A serine near the start of a helix marked this site on the HeH/LEM domain protein from Acinetobacter, offering both its hydroxyl and its backbone for hydrogen bonding. A loop and a strand lay just before it, and a largely nonpolar helical surface stretched beyond.

Target sequence: MKIIYAKNGEKVEEGGRVHNPDYYDKPIKGAESVLIYGCYPKIVADYEALGVKPKTLKSSIKSLSVKLEVGITPELQKVIDDAKAECEKVVAENTQLKADLEASRAEFETRTKELGTQLEDVSQELVVVKGEHTAFLNDVEAMHARINELQPKTTEAKAKK

Starting minibinder, 86 residues: SNNLSEAEQEEKLRAILEKMQELEQKAKRAKKEGGDTEPLFEEAEEILEEIEALAMAALGNPEMIRRLIFAAFSLDQIMEIIIEAQ

Predicted structure:
Amino acid sequence: MKIIYAKNGEKVEEGGRVHNPDYYDKPIKGAESVLIYGCYPKIVADYEALGVKPKTLKSSIKSLSVKLEVGITPELQKVIDDAKAECEKVVAENTQLKADLEASRAEFETRTKELGTQLEDVSQELVVVKGEHTAFLNDVEAMHARINELQPKTTEAKAKK
Amino acid sequence: SNNLSEAEQEEKLRAILEKMQELEQKAKRAKKEGGDTEPLFEEAEEILEEIEALAMAALGNPEMIRRLIFAAFSLDQIMEIIIEAQ
């Protein structure tokens, strides 16, 4: 059983039961995996006593933002907000570019397979044509031999002899 | 005292970015080949502390703060890789 500790409103990964650490009382028995969003030493210690090592995940952007809010000016807050928005924009653009690249790779693979099939088809056709050509040449050779059998030959008589 | 010149700030940021690049490569290797991820989380936390310290020393340099926000965001992306390697 996977347990996640995160305050209300935090975005967390899927696949577990989410509990708010502000209301923490005691560890949940039977937990196999514990993920903690934030710093909660008592929760970590309690689960370690049960033999489960929790993973603590702290958003670096959130931690830095909180530190910067101490003594912050409105001008600096705008810089922080603008930088965060730019980061989100860049991630969205990178995601779209990766999707475009995957689509292009799929198209390339499809076209390459099609060309391979066309090449195989043409190669097989060439084999057939070469066989027909060889058979024709053999027929011509046989006709020439038959013609030579039917033609009078220049004969040298011993009398010339 | 955290009276750092702009040149000193730039040097510290460069060191942070270099550590982040190394951590990213370790994370990708751990995802591919396996391995203990706890040291990688510890490295990430140390890098975050360095980012935060530089940010507090560079409050009068908005461009440095902007770059440190990008660094923190990048560190979050690296931590996603470490989580996937678990």
């Amino acid at each position: 059983m996977k347990i996640i500790y995160a305050k209300n409103g935090e975005k967390v990964e899927e696949g577990g039961r989410v509990h708010n650490p502000d209301y923490y009382d005691k560890p949940i028995k039977g937990a196999e995996s514990v993920l903690i969003y934030g710093c909660y030493p008592k929760i970590v210690a309690d689960y370690e006593a049960l033999g489960v090592k929790p993973k603590t995940l702290k958003s670096s952007i959130k931690s830095l933002s909180v530190k910067l809010e101490v003594g912050i000016t409105p001008e600096l807050q705008k810089v922080i907000d603008d930088a965060k928005a730019e980061c989100e924009k860049v991630v969205a653009e990178n995601t779209q570019l990766k999707a475009d690249l995957e689509a292009s790779r799929a198209e390339f693979e499809t076209r390459t397979k099609e060309l391979g099939t066309q090449l195989e088809d043409v190669s097989q056709e060439l084999v057939v044509v070469k066989g027909e050509h060889t058979a024709f040449l053999n027929d011509v050779e046989a006709m020439h031999a038959r013609i030579n059998e039917l033609q009078p030959k220049t004969t040298e008589a011993k009398a010339k002899k | 005292s955290n009276n750092l010149s702009e040149a000193e700030q730039e040097e510290k940021l460069r060191a942070i970015l270099e550590k982040m690049q190394e951590l990213e490569q370790k994370a990708k290797r751990a995802k591919k080949e396996g391995g203990d991820t706890e040291p990688l989380f510890e490295e990430a936390e140390e890098i975050l502390e360095e980012i935060e310290a530089l940010a507090m020393a560079a409050l009068g340099n908005p461009e440095m703060i902007r770059r440190l926000i990008f660094a923190a965001f990048s560190l979050d992306q690296i931590m996603e890789i470490i989580i996937e390697a678990q």

Structures and outcomes alike were computed, with binding judged from predicted interfaces and never measured.

The binder initially met the target through its second and third helices. Its Asp76 hydrogen-bonded to that serine, Ser60, and to the neighboring Ser59 and Ile61. Binder residues Ile65, Ile69, Phe70 and Phe73 covered the nonpolar surface. Each design was made from, and compared with, the best one so far, called the working design.

### Design 1: Leu48His and Gln86Asn

With Leu48His and Gln86Asn, the binder ranked about the same. Leu48, in helix 2, had rested against target Ser60. Histidine kept that contact and added hydrogen bonds to Ser60 and Ser63, but the binder's Asp76 lost its bond to the Ser60 side chain, and packing on target Leu64 thinned. Gains and losses may have cancelled. The binder's terminal residue only grazed the target in either form, and neither change was kept.

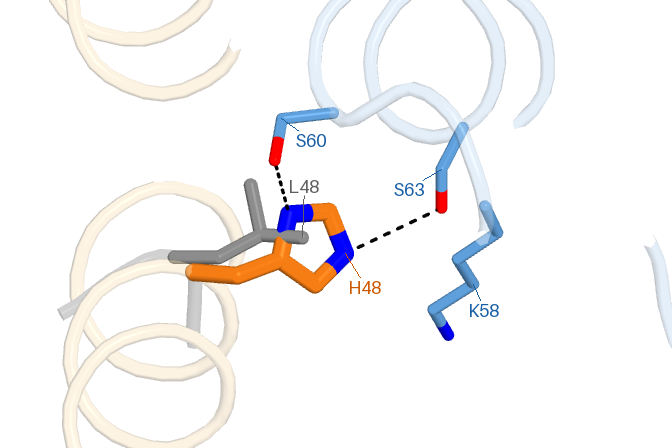
Leu48His near target Lys58, Ser60 and Ser63, with the old side chain in gray, the new one in orange and target residues in blue. Dashes in these pictures mark polar contacts in a single prediction; the text goes by what most predictions agree on, which may be fewer bonds.

### Design 2: Ile51Tyr and Glu52Ser

Ile51Tyr with Glu52Ser was disfavored by the calculation. Both original helix 2 residues had packed against target Leu64, and Glu52 also reached Ser63 and Lys67. The variant could not be placed reliably. Tyrosine may have been too bulky, or serine too short to span the gap.

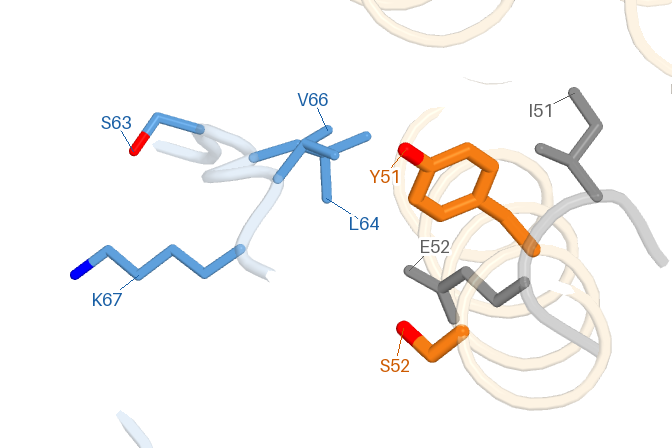
Glu52Ser and Ile51Tyr beside target Ser63, Leu64, Val66 and Lys67.

### Design 3: Glu38Val and Ala72Val

Glu38Val and Ala72Val left the ranking essentially unchanged. Ala72, in helix 3, had sat against target Ser60 and Ile61, whereas valine met Leu64 in a shifted pose. Val38, in helix 2, reached target Pro41, but the binder's Ile51 and Leu75 lost their packing. The extra bulk at position 72 was apparently accommodated without benefit, and the working design stood.

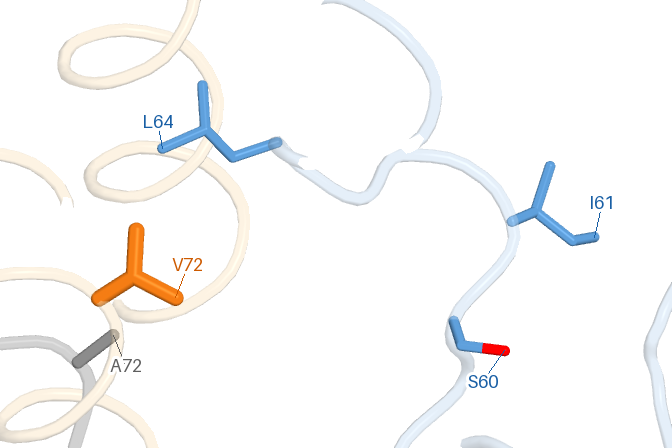
Ala72Val among target Ser60, Ile61 and Leu64.

### Design 4: Met56Gln and Phe70Ile

The calculation had no clear preference for or against Met56Gln with Phe70Ile. Methionine had lain against target Lys67, and glutamine hydrogen-bonded to that residue's backbone instead. In helix 3, Ile70 retained the contact with target Cys87 but lost the ring's reach to Glu86. A smaller nonpolar residue thus seemed tolerable there, although the pair was not adopted.

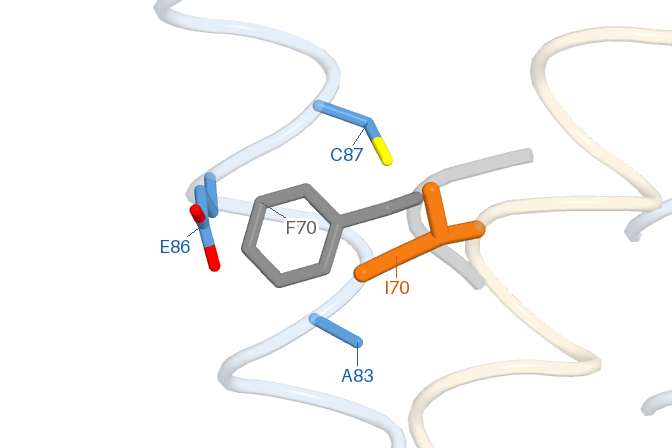
Phe70Ile facing target Ala83, Glu86 and Cys87.

### Design 5: Ala72Ile and Asp76Phe

The design carrying Ala72Ile and Asp76Phe was expected to be a weaker binder, and its position on the target was uncertain. Asp76 had accepted hydrogen bonds from target Ser59, Ser60 and the Ile61 backbone. A carboxylate suits the exposed amide groups at the start of a helix, and a phenyl ring cannot replace it. Isoleucine, larger than the valine tolerated earlier, may also have crowded the same spot.

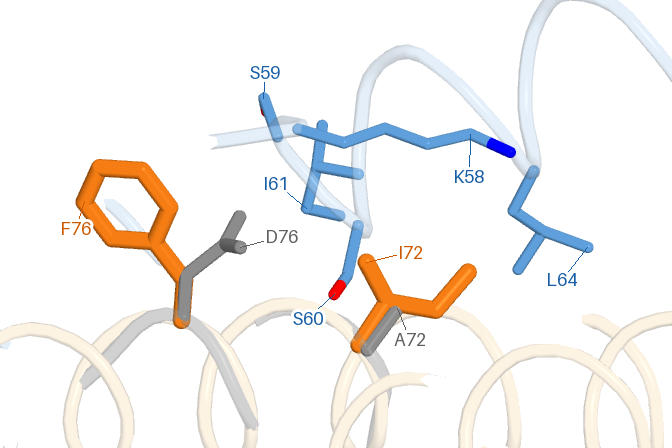
Asp76Phe and Ala72Ile laid onto the earlier pose, near target Lys58, Ser59, Ser60, Ile61 and Leu64.

### Design 6: Ile65Tyr and Phe70Trp

Ile65Tyr together with Phe70Trp ranked lower. In helix 3, Ile65 had fitted against target Leu68 and Leu76, and Phe70 against Glu86 and Cys87. No dependable arrangement emerged with the larger rings. Either could have overfilled a surface that was already closely packed.

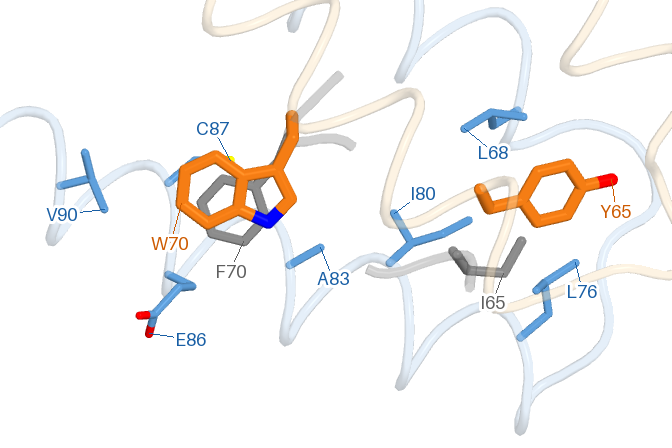
Phe70Trp and Ile65Tyr with target Leu68, Leu76, Ile80, Ala83, Glu86, Cys87 and Val90.

### Design 7: Glu38Gln and Gln86Met

Changing Glu38Gln and Gln86Met made little difference to the rank. Both original residues had only brushed target Lys55. Gln38 found no lasting partner, while Met86 settled against target Pro41. Elsewhere, the binder's Ile83 left target Leu57 and its Asp76 lost a bond to Ser59. These peripheral exchanges were not carried forward.

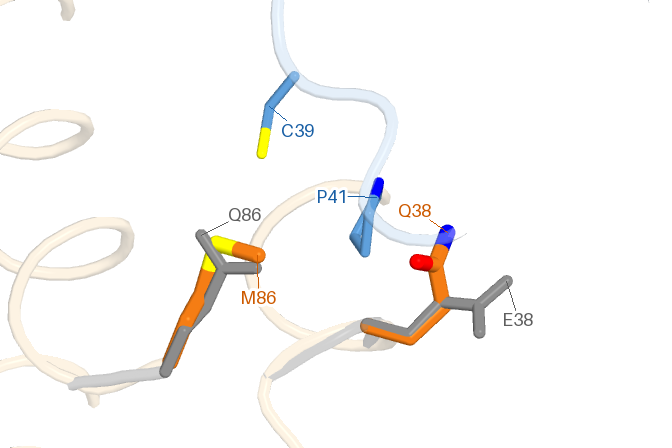
Gln86Met and Glu38Gln near target Cys39 and Pro41, with the old binder laid onto the new pose.

### Design 8: Arg66His and Asp76Ser

Weaker binding was predicted for Arg66His with Asp76Ser, and the model did not settle on a binding mode. Arg66 had formed a salt bridge with target Glu86, which the shorter, mostly neutral histidine would be unlikely to preserve. Serine at position 76 remained polar but lacked aspartate's charge and paired oxygens for engaging the target around Ser60. Either loss could have been responsible.

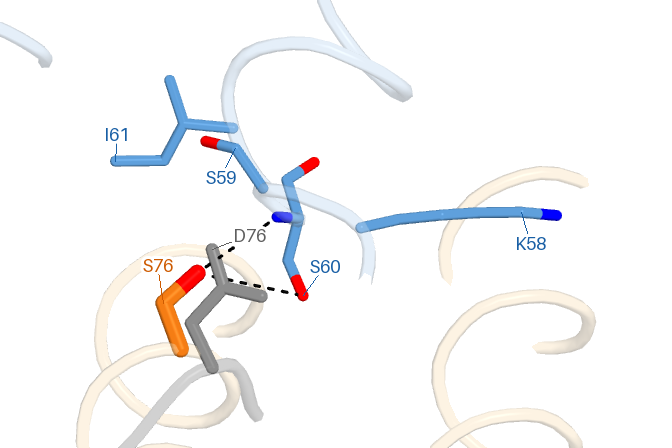
Asp76Ser beside target Lys58, Ser59, Ser60 and Ile61.

### Design 9: Arg66Leu and Phe73Leu

The pair Arg66Leu and Phe73Leu also ranked below the working design. Leucine at position 66 could not form the salt bridge to target Glu86. At position 73 it offered less surface than the ring that had spanned target Ile61, Cys87 and Val91. Without a trustworthy pose, the new contacts were unknown, and the two effects could not be separated.

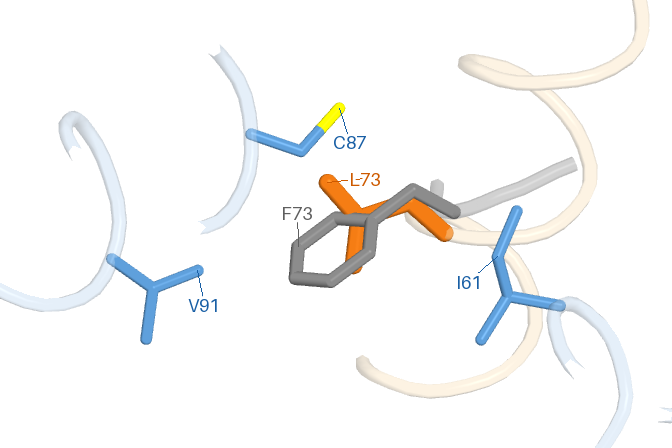
Phe73Leu opposite target Ile61, Cys87 and Val91.

### Design 10: Phe41Trp and Pro62Phe

With Phe41Trp and Pro62Phe, the design was expected to be a stronger binder. Both original residues had made only glancing contact. Trp41, in helix 2, now lay against target Gly38, Cys39 and Lys58, while Phe62, early in helix 3, covered Glu75, Leu76 and Val79. The binder's Phe73 also reached target Val90. Large rings probably helped by covering unused surface at the margins, though their separate shares were unknown. This became the working design.

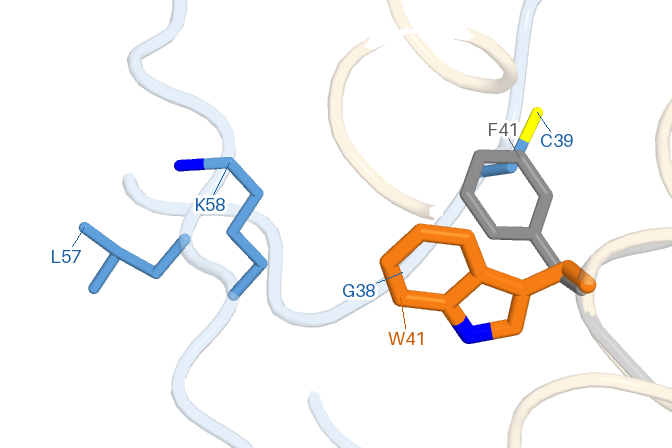
Phe41Trp near target Gly38, Cys39, Leu57 and Lys58, with the old binder laid onto the new pose.

### Design 11: Asp76Glu and Glu80Tyr

The calculation disfavored Asp76Glu combined with Glu80Tyr. Glu76 still bonded to the backbone of target Ser60 and Ile61, but lost the hydrogen bond and packing with the Ser60 side chain. Tyr80 replaced a helix 3 residue with no stable contact and merely skimmed target Thr56 and Lys58. The pattern suggested that length mattered alongside charge at position 76, although tyrosine may have shared the cost.

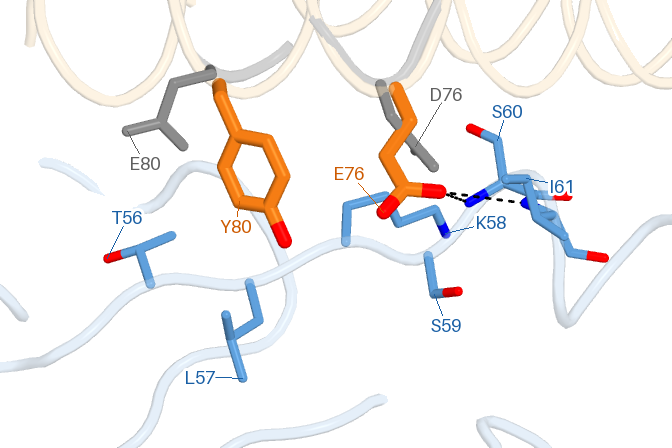
Asp76Glu and Glu80Tyr along the target segment from Thr56 to Ile61.

### Design 12: Phe73Pro and Met79Ile

Phe73Pro with Met79Ile ranked far lower and gave no credible docking. Phe73 had covered target Ile61, Cys87, Val90 and Val91, while Met79 had leaned on Lys58. Proline removed the ring and, lacking a backbone amide hydrogen, probably disturbed helix 3. The effect of the shorter, branched isoleucine was not isolated.

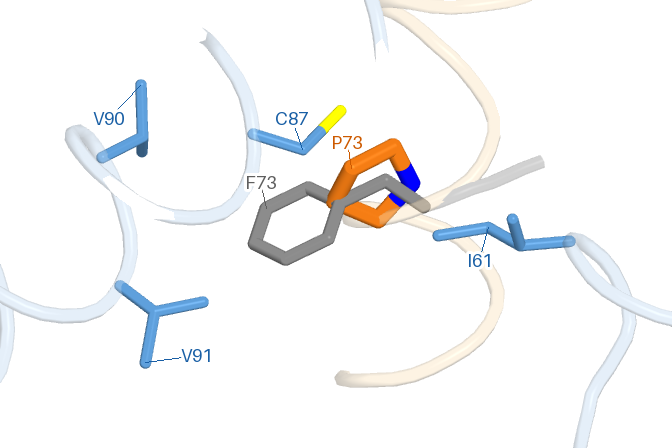
Phe73Pro laid onto the earlier pose, facing target Ile61, Cys87, Val90 and Val91.

### Design 13: Ala55Pro and Leu59Trp

Ala55Pro and Leu59Trp produced a design expected to bind more weakly. Ala55 had lightly touched target Leu64 and Leu68, and proline made no consistent contact. Trp59, in the binder's loop, gained packing on target Gly71, but nearby Met56 came away from target Lys67. Proline may have distorted helix 2 by more than the new ring could offset.

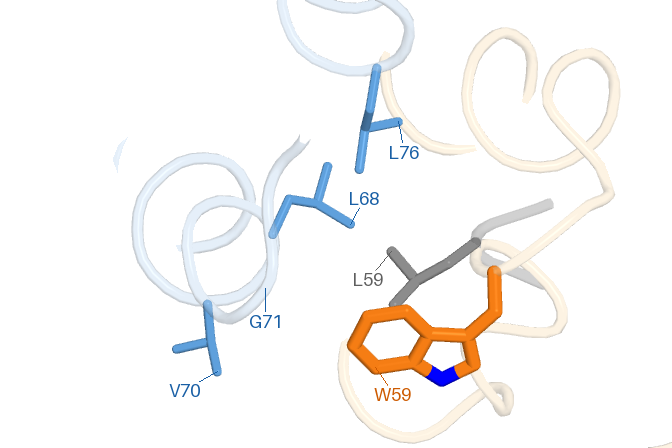
Leu59Trp near target Leu68, Val70, Gly71 and Leu76.

### Design 14: Ala55Gln and Ile82Glu

The calculation strongly disfavored Ala55Gln with Ile82Glu, leaving the binder's placement unresolved. The old contacts did little to explain this, since Ala55 was only marginally engaged and Ile82 had no regular target partner. Glutamine may have fitted poorly beside the target's leucines, or glutamate may have unsettled the binder's own packing along helix 3.

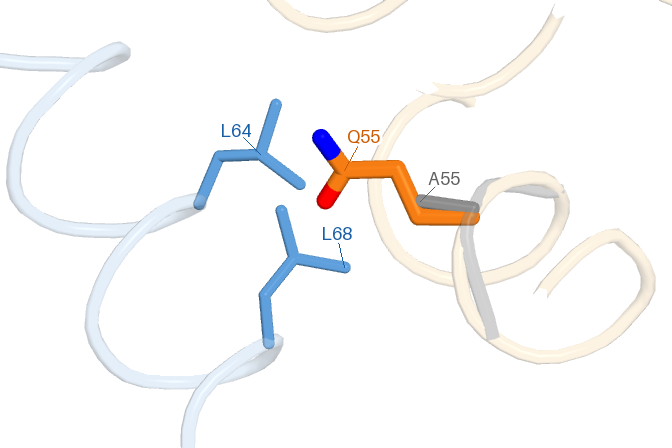
Ala55Gln laid onto the earlier pose, beside target Leu64 and Leu68.

### Design 15: Leu68Ala and Glu80Arg

After Leu68Ala and Glu80Arg, the design ranked lower. Binder position 68 scarcely met target Leu64 before or after, and neither residue at position 80 held a target contact. However, the binder's Trp41 moved from target Gly38 and Cys39 to Leu57, and its Ile51 lost Leu64. The cause was unclear, though the smaller alanine may have loosened the support between the binder's helices.

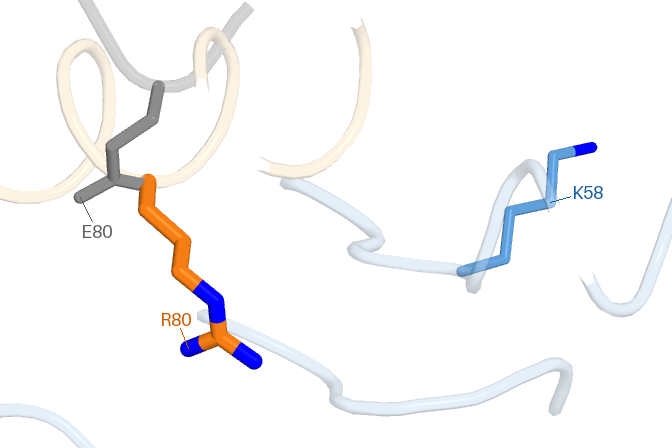
Glu80Arg near target Lys58.

### Design 16: Met79Lys and Ile83Trp

With Met79Lys and Ile83Trp, the design was expected to be a much stronger binder. Met79 had packed on target Lys58, whereas lysine hydrogen-bonded to Ser59 and to both the backbone and side chain of Thr56. Ile83 had touched target Thr56, and tryptophan spread across Glu14, Leu35 and Leu57.

In helix 2, the binder's Glu38 and Glu45 gained salt bridges to target Lys55 and Lys53, while Trp41 left Gly38 and Cys39 for Lys55. Pairing a long hydrogen-bond donor with a broad ring probably suited this mixed polar and nonpolar region, though neither change was tested alone. Both were kept.

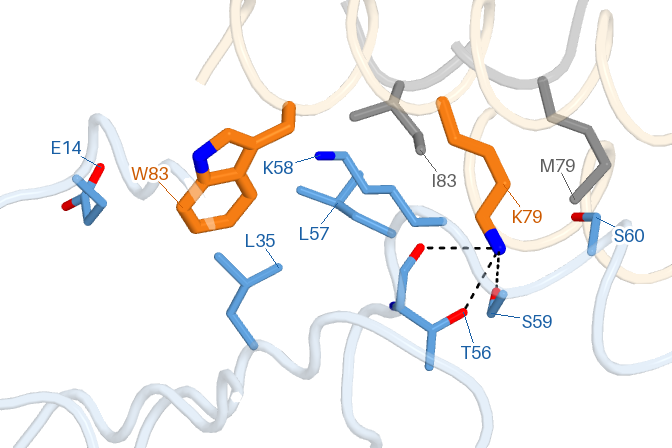
Met79Lys and Ile83Trp with target Glu14, Leu35 and the segment from Thr56 to Ser60.

### What the predictions favored

Design 16 was the best overall, combining Phe41Trp, Pro62Phe, Met79Lys and Ile83Trp. It ranked far above the start, and its interface was predicted with confidence.

Final sequence: SNNLSEAEQEEKLRAILEKMQELEQKAKRAKKEGGDTEPLWEEAEEILEEIEALAMAALGNFEMIRRLIFAAFSLDQIKEIIWEAQ

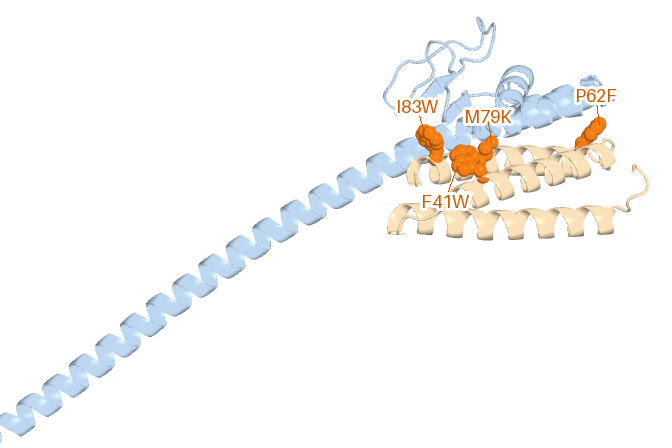
The final complex, with the target in pale blue, the binder in pale orange and side chains differing from the start as orange spheres.

The predictions favored a short carboxylate, binder Asp76, at the helix start around target Ser60, with a small residue nearby at binder position 72. They favored nonpolar packing from the binder's Ile51, Ile65, Ile69 and Phe73, with phenylalanine or isoleucine at position 70. Binder Glu52 toward target Ser63 and Arg66 toward target Glu86 supplied polar contacts. The gains came at the margins, from the binder's aromatic Trp41, Phe62 and Trp83 and the hydrogen bonds of its Lys79, accompanied by glutamates pairing with target lysines.

Because changes came in pairs, the cautions applied to whole designs. The calculation disfavored those that replaced Asp76, Arg66 or Phe73, put larger rings at the already packed positions 51, 65 and 70, or introduced proline within a helix. Designs altering Ala55, Leu68, Glu80 or Ile82 also ranked lower, so a binder residue with little target contact was not necessarily free to change.